User: The target is a response regulator.
Target sequence: MNKKYQIAVVDDETEILDLLNRFLSRNPIFSISSFSNPVTALEHITEGKYDLVMLDIMMPQMNGIDVLEKIKDKNDKQKVIMMTAYSTLDKVLKAHKVGATNYVMKPFSSLDSLEKKILEVLAER
Starting minibinder: SRRLKEKVREALLEAVREARREMEERGIDPVEHPGLFIAVIAVAFGQKLKKISDDPPEKFQGVFEDVNPEEDDEEIAERLFRKADKILQ

Co-folded model of the target and the binder:
Amino acid sequence: MNKKYQIAVVDDETEILDLLNRFLSRNPIFSISSFSNPVTALEHITEGKYDLVMLDIMMPQMNGIDVLEKIKDKNDKQKVIMMTAYSTLDKVLKAHKVGATNYVMKPFSSLDSLEKKILEVLAER
Amino acid sequence: SRRLKEKVREALLEAVREARREMEERGIDPVEHPGLFIAVIAVAFGQKLKKISDDPPEKFQGVFEDVNPEEDDEEIAERLFRKADKILQ
């Protein structure tokens, strides 16, 4: 039985989406859905399809903290990893107050370490 | 250079202290939230690095992977500096 984790990746940088899709799809337990548009992503995420959302903080049309807030308003148990590059302390701490519990920094220093973090989050209750 | 290394060491200590202070002021225990503590340290260091070096903060990304919030700030900063020192070679 092939159990697959459904992972949504939301980032307006298509290079990041391509990188994560190519890397994570090498592991057959992951099914990746990539979204460059946060509004479209939010519609799909609120349908409850995803075991994990990987969410960029800094997007021009709708910032990731606003997306996170809407996700957590609908389902406060949705697992989310915030992807951050260089934001202020206030933005990281605000994401925590909205319900983010997991963070990774871009650019990713090790994709193997990123995959390990993803598996750890998926195993959380 | 030796002067850059000294500034990086100081910036790392200041980043750890700022991260712990900012989290504790908001009632957030770094021991209970080690991933957040790491992220806040990394962001704080990146801001301080801009003032002392042209190196992009991404150069030091791997430095912040193994932070033990139960250590005191000086111990944490010294462990981080040993990793950063290898990068600055």

All structures and binding effects discussed here are computed predictions, not measurements.

The first step is G35N, in the binder's helix 2, where glycine only grazes target Y103. Does it help or hurt?

Advisor: It is predicted to help, and G35N becomes the reference, the design that further substitutions build on. N35 hydrogen bonds to target N102, which probably explains the gain. Elsewhere, binder V43 meets target M105 and binder Q61 bonds to the backbone of target P107, while binder E58 leaves target Y86.

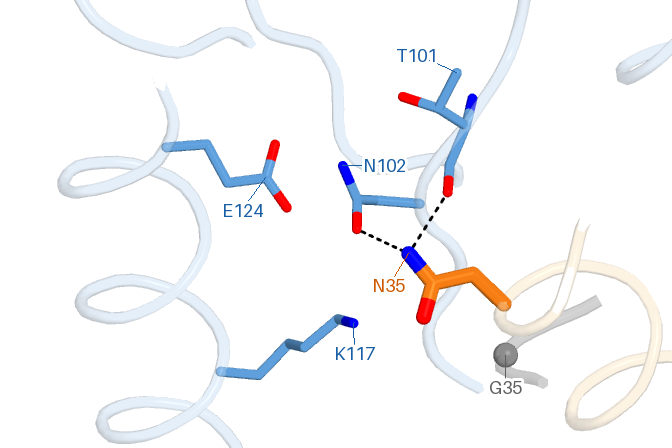
G35N, with the old residue in gray, the new in orange, and target T101, N102, K117 and E124 in blue. The close-ups each come from a single predicted structure, whose polar contacts are dashed; the text counts only contacts that most of the models share.

User: Binder Q61, in helix 3, hydrogen bonds to the target backbone at M105 and P107 and rests against S109. Does Q61T gain or lose affinity?

Advisor: Neither; predicted affinity is conserved, and Q61 stays. T61 bonds to target Y86 and lies against M105. Binder P57 and E58 add contacts with target Y86, while binder V43 loses target M105. The gains and losses seem to cancel.

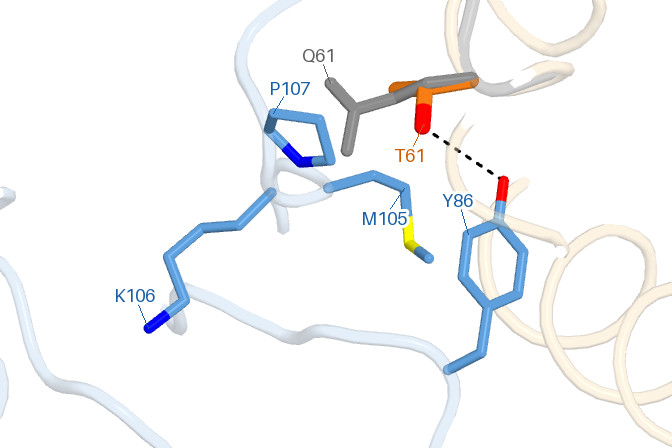
Q61T near target Y86, M105, K106 and P107, with the old binder laid onto the new pose.

User: Binder L36, in helix 2, nestles among target V92, L93, H96 and Y103. Up, down or flat: how does L36E affect binding?

Advisor: Sharply down in the prediction, so L36 stays. No reliable bound arrangement emerges, leaving the new contacts unknown. Burying a carboxylate in this largely nonpolar patch is probably costly.

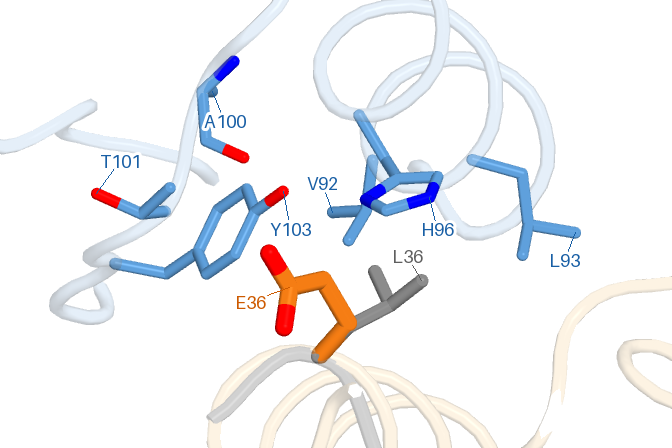
L36E laid onto the earlier design's pose, near target V92, L93, H96 and Y103.

User: Does L36R, bringing a positive charge to that same patch, help or hurt?

Advisor: It hurts predicted binding and is dropped. This variant cannot be placed with confidence either. With both charges disfavored, the patch appears to prefer a nonpolar partner.

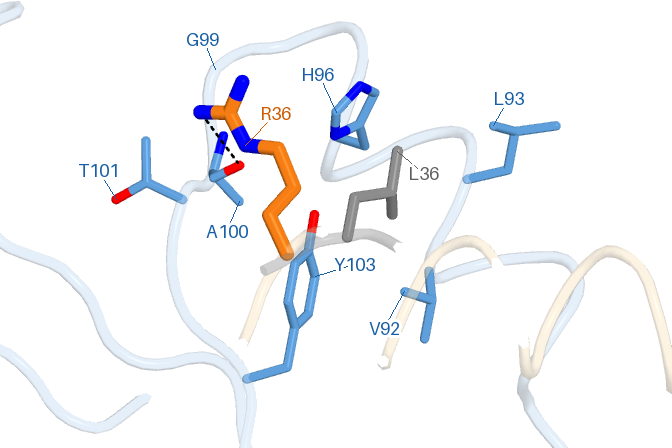
L36R with target V92, L93, H96 and Y103.

User: L36V shortens the leucine facing those residues. Does it gain or lose affinity against the reference?

Advisor: Neither; computed affinity is about the same, and the reference keeps leucine. V36 retains close contact only with target H96. A smaller aliphatic group seems sufficient here, even without leucine's reach.

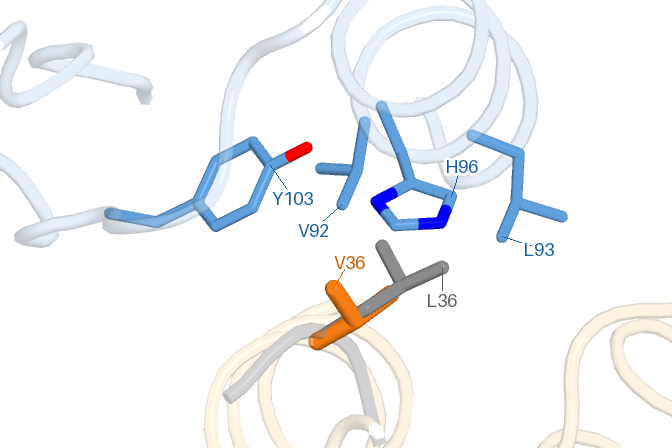
L36V beside target V92, L93, H96 and Y103.

User: Binder P57, in helix 3, leans on target Y86. Is binding up, down or flat with P57L?

Advisor: Flat, as modelled, so P57 remains. L57 also leans on target Y86, and in this design one nonpolar contact apparently stands in for the other.

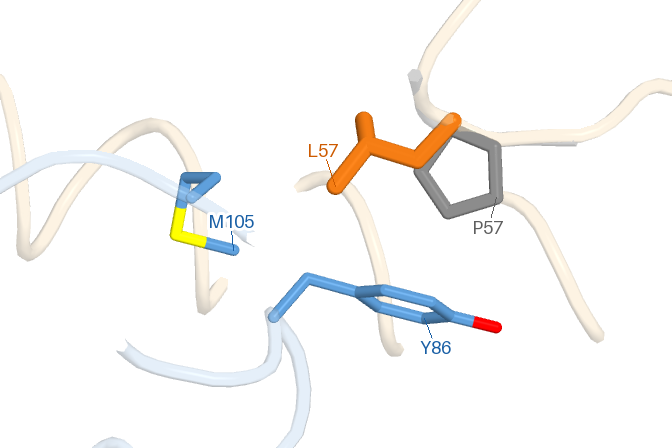
P57L with target Y86 and M105.

User: L36Y replaces the leucine against target V92, L93, H96 and Y103 with a phenol side chain. Does it help or hurt?

Advisor: It is expected to hurt, and is not kept. The binding geometry is too uncertain to read contacts from, but a large, rigid ring may fit poorly where leucine and valine are accommodated.

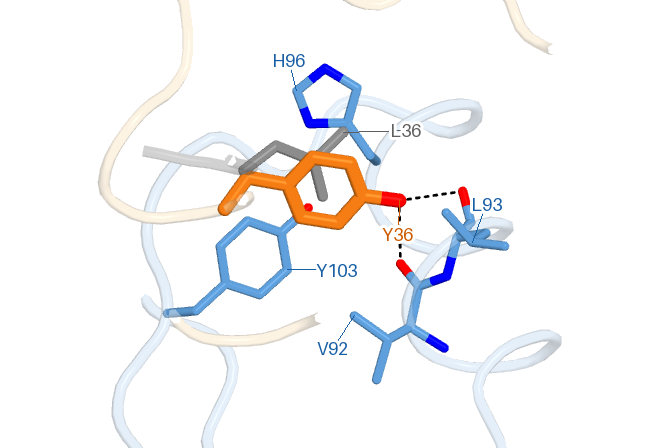
L36Y among target V92, L93, H96 and Y103.

User: L36F offers the same patch a ring without the hydroxyl. Does it gain or lose affinity?

Advisor: It loses predicted affinity, again without a dependable placement, so L36 stays. Since phenylalanine also falls short, the likelier problem is the ring's size or shape. Being hydrophobic does not seem to be enough.

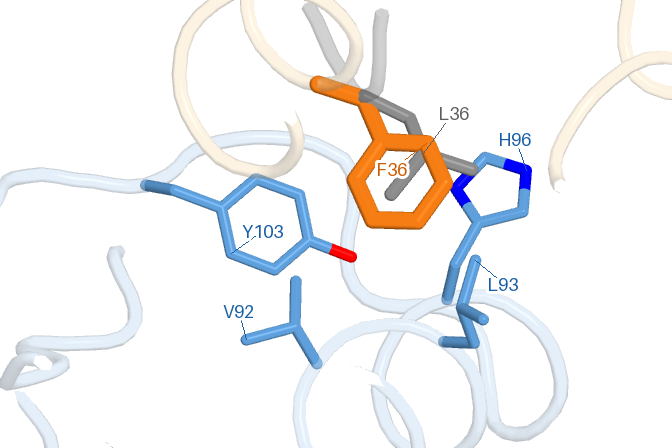
L36F alongside target V92, L93, H96 and Y103.

User: Binder R26, in helix 1, lies against target L93. Up, down or flat for R26I?

Advisor: Down, by the prediction, and R26 is retained. How the variant sits is unresolved. Isoleucine may lack arginine's reach, or the charge may matter: R26 forms a salt bridge with target D90 in the starting design, though not in the reference.

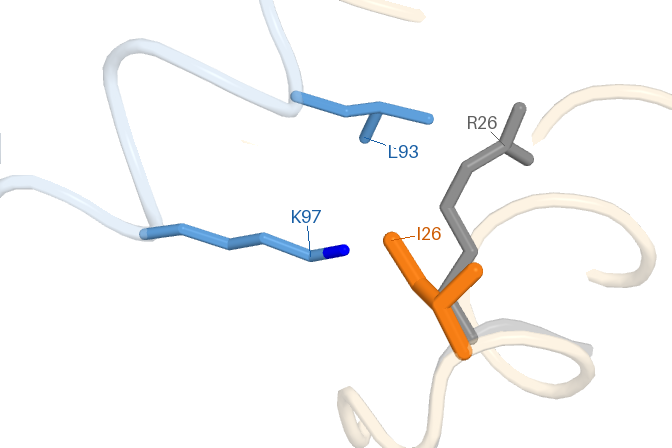
R26I with target L93 and K97.

User: Binder A42, in helix 2, only brushes target Y86 and M105. Does A42M help or hurt?

Advisor: It helps greatly in the prediction, making G35N+A42M the reference. M42 presses against target M105, and binder Q61 gains a hydrogen bond to target Y86. Methionine's long, flexible side chain probably fills space that alanine leaves open, shielding nonpolar surface from water.

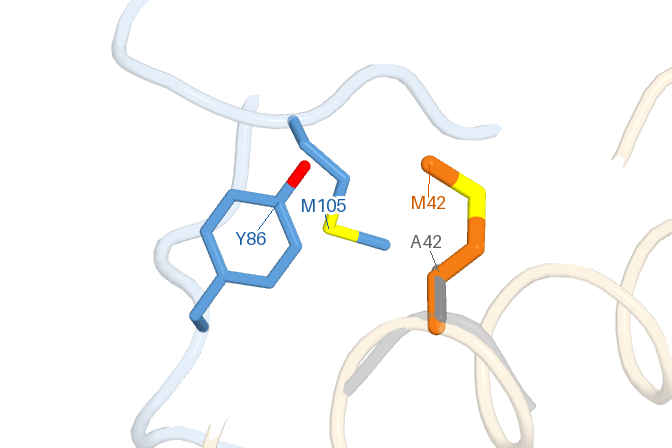
A42M next to target Y86 and M105.

User: Binder I28, in a loop, touches target H96. Does I28Y gain or lose affinity?

Advisor: Neither; modelled affinity holds steady, and I28 stays. Y28 touches the same histidine and finds no new partner, which may be why the larger side chain adds nothing.

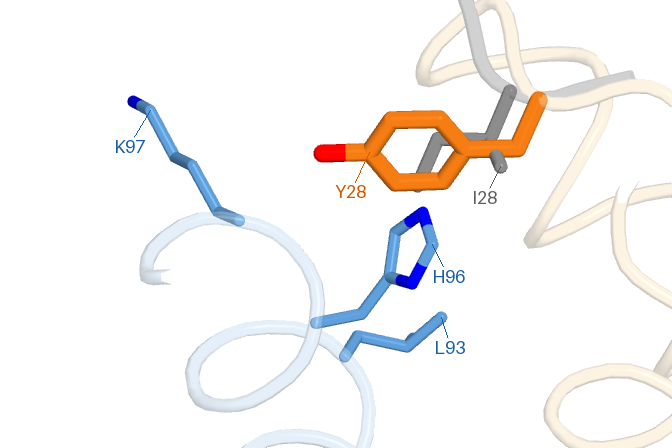
I28Y with target L93, H96 and K97.

User: Binder V43, in helix 2, contacts target Y86, L89 and M105. Does V43I send binding up, down or leave it flat?

Advisor: Predicted binding goes up, and the reference becomes G35N+A42M+V43I. I43 keeps those contacts and also reaches target V92. One extra carbon likely fills the hydrophobic hollow better while preserving valine's branching next to the backbone.

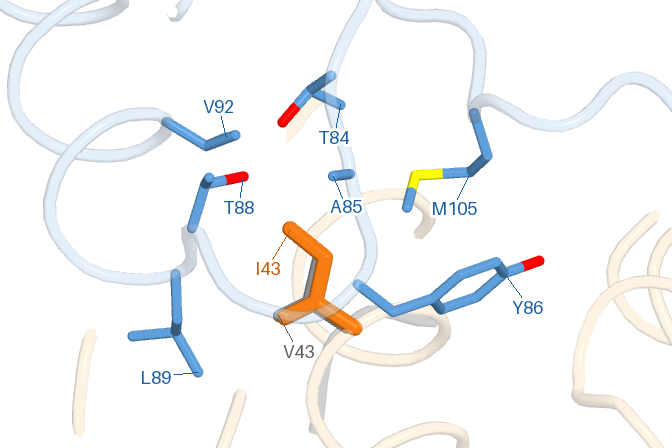
V43I among target Y86, T88, L89, V92 and M105.

User: Binder N35 now hydrogen bonds to target N102 and the backbone of target T101. Does N35S help or hurt?

Advisor: It is predicted to hurt badly, so N35 stays. S35 bonds instead to target K117 and the backbone of target Y103, and binder M42 picks up target Y86. Hydrogen bonds are apparently not interchangeable: asparagine's longer amide may suit target T101 and N102 in a way neither serine nor glycine can.

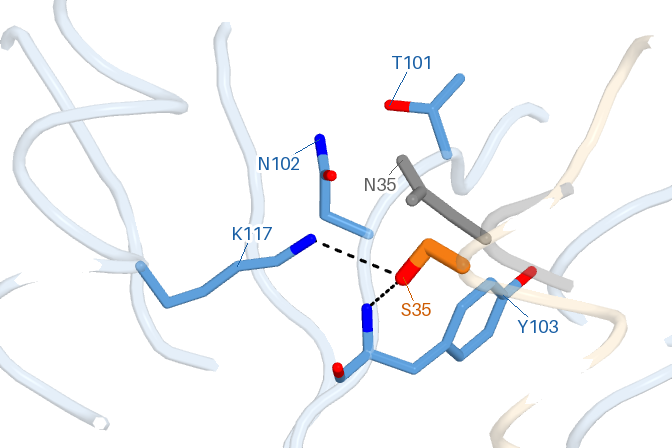
N35S with target T101, N102, Y103 and K117.

User: Binder I43 sits among target Y86, L89, V92 and M105. Does I43W gain or lose affinity?

Advisor: It loses a great deal of computed affinity and is discarded. Of those partners, W43 keeps only target L89. Binder L36 also loses target V92, and binder Q61 loses its backbone bond to target P107 and its packing against target S109. The indole is probably too bulky for the hollow and disturbs the surrounding interface.

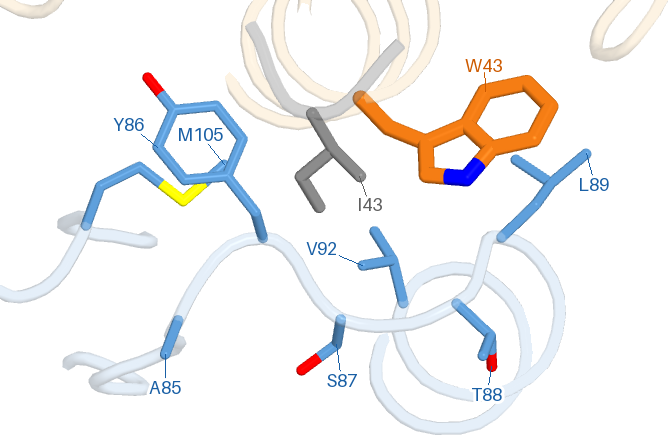
I43W near target Y86, L89, V92 and M105.

User: P57W replaces the binder proline resting on target Y86. Up, down or flat?

Advisor: Far down, as predicted, so proline stays. W57 contacts target Y86 and M105, and binder K50 also meets target Y86. These added contacts do not explain the loss. Proline's compact shape or its restraint on the backbone may matter in this reference.

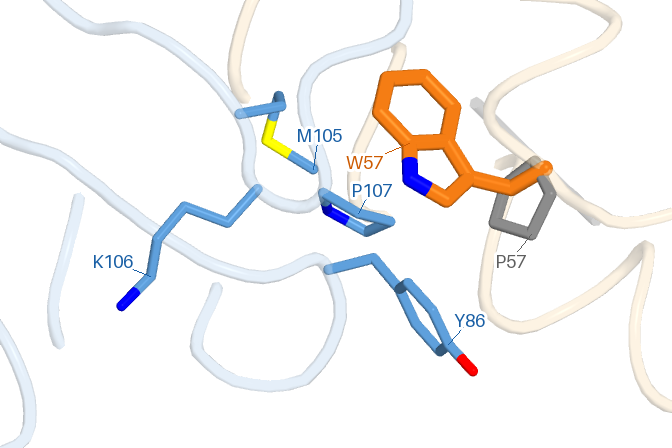
P57W with target Y86, M105, K106 and P107.

User: Binder M23, in helix 1, makes only glancing contact with target L93. Does M23V help or hurt?

Advisor: Neither, in the prediction, and M23 is kept. V23 skims target L93 just as lightly, suggesting that neither side chain contributes much to the interface.

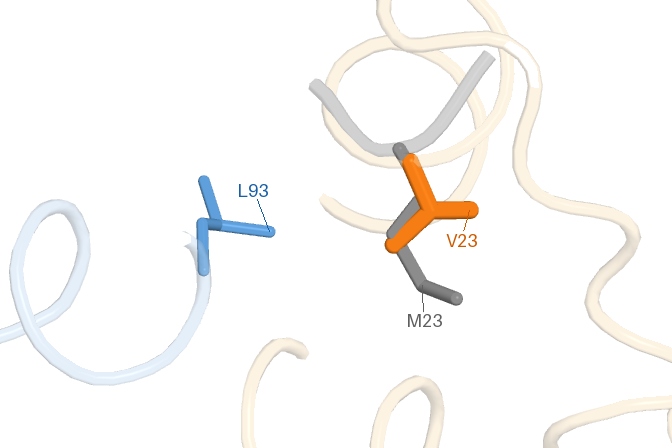
M23V beside target L93.

User: I43L puts an isomer in place of the isoleucine contacting target Y86, L89, V92 and M105. Does it gain or lose affinity?

Advisor: It is expected to lose affinity, so I43 stays. L43 touches the same residues, so the contacts alone give no explanation. Leucine branches one carbon farther from the backbone and may match the hollow less closely.

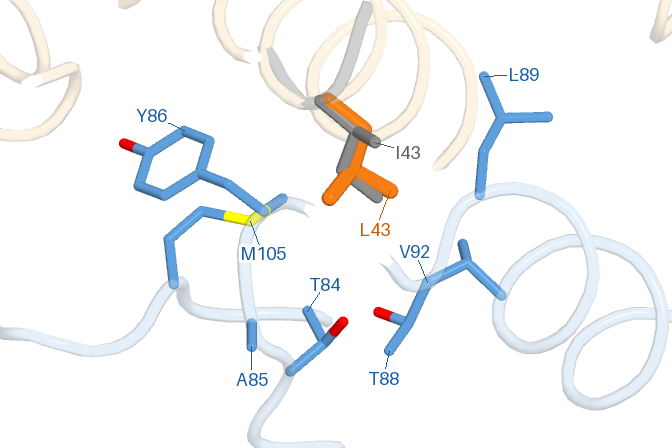
I43L among target Y86, T88, L89, V92 and M105.

User: Binder P57 still rests on target Y86. With P57L made on the present reference, is binding up, down or flat?

Advisor: Steeply down in the prediction, and P57 is retained. L57 still touches target Y86, so the contacts leave the drop unexplained. The same substitution is neutral before A42M+V43I enter the design. Both of those residues sit near target Y86 and M105, so together they may leave less freedom to accommodate a larger residue at binder position 57, though neither can be singled out.

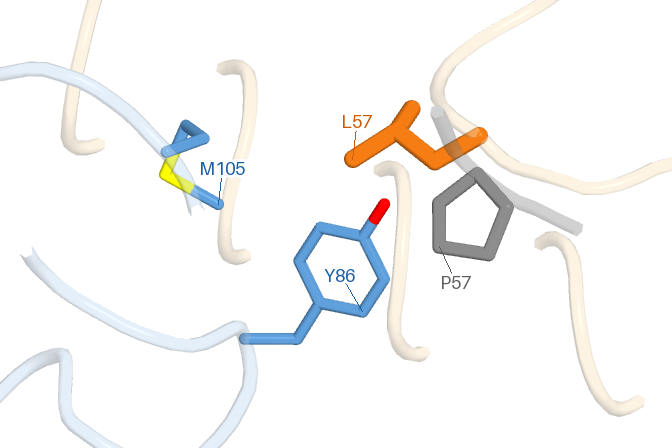
P57L near target Y86 and M105.

User: Binder E65, in a loop, just reaches target S113. Does E65D help or hurt?

Advisor: Neither, as computed, and the reference is unchanged. The shorter D65 has no persistent contact with the target, so that faint touch probably matters little.

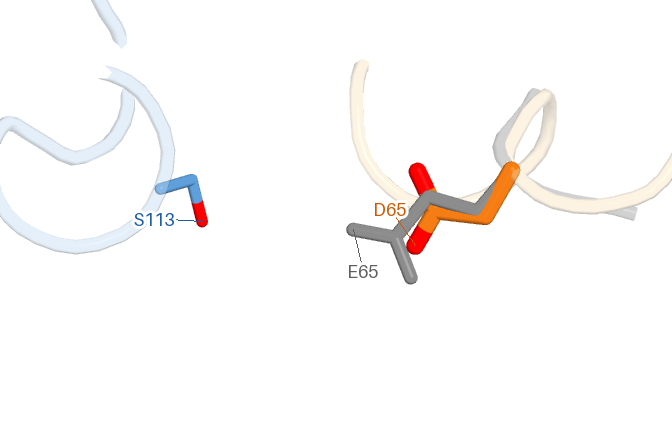
E65D with target S113.

User: Which design is best overall?

Advisor: G35N+A42M+V43I, which is predicted to bind far better than the starting design and has a confidently modelled interface.

Final sequence: SRRLKEKVREALLEAVREARREMEERGIDPVEHPNLFIAVIMIAFGQKLKKISDDPPEKFQGVFEDVNPEEDDEEIAERLFRKADKILQ

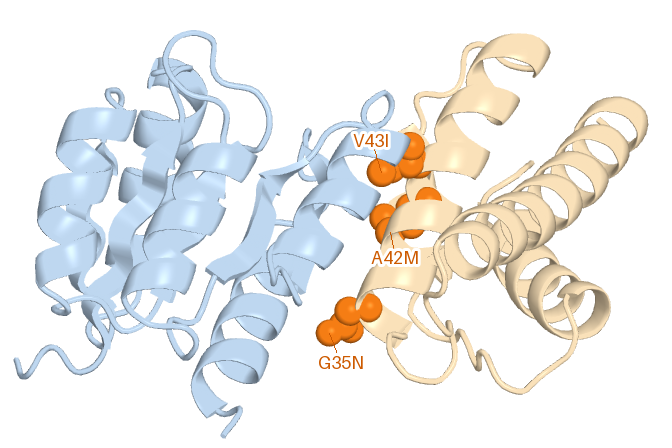
The whole final complex, with the target in pale blue, the binder in pale orange and the side chains of G35N+A42M+V43I as orange spheres.

User: What does this target want from a binder?

Advisor: The predictions favor a closely fitted nonpolar face on binder helix 2, set against target Y86, L89, V92, L93, Y103 and M105. Methionine at binder position 42 gives a large predicted gain as it reaches target M105. Position 43 does best with isoleucine, ahead of valine and leucine and far ahead of tryptophan. Position 36 suits a modest aliphatic side chain, leucine or valine. Binder A39 and V40 complete this face, though no step varies them.

Beside that face, the predictions favor asparagine at binder position 35, bonding to target T101 and N102. Binder Q61 bonds to target Y86, P107 and S109, and threonine does about as well in an earlier design. Binder R26 and P57 are worth keeping, while M23V, I28Y and E65D make little predicted difference.

The predictions argue against charged or aromatic residues at binder position 36, serine at 35, leucine or tryptophan at 43 and isoleucine at 26. They also disfavor leucine or tryptophan at 57 once binder M42 and I43 are in place, so a substitution tolerated earlier needs another look after the nearby interface changes.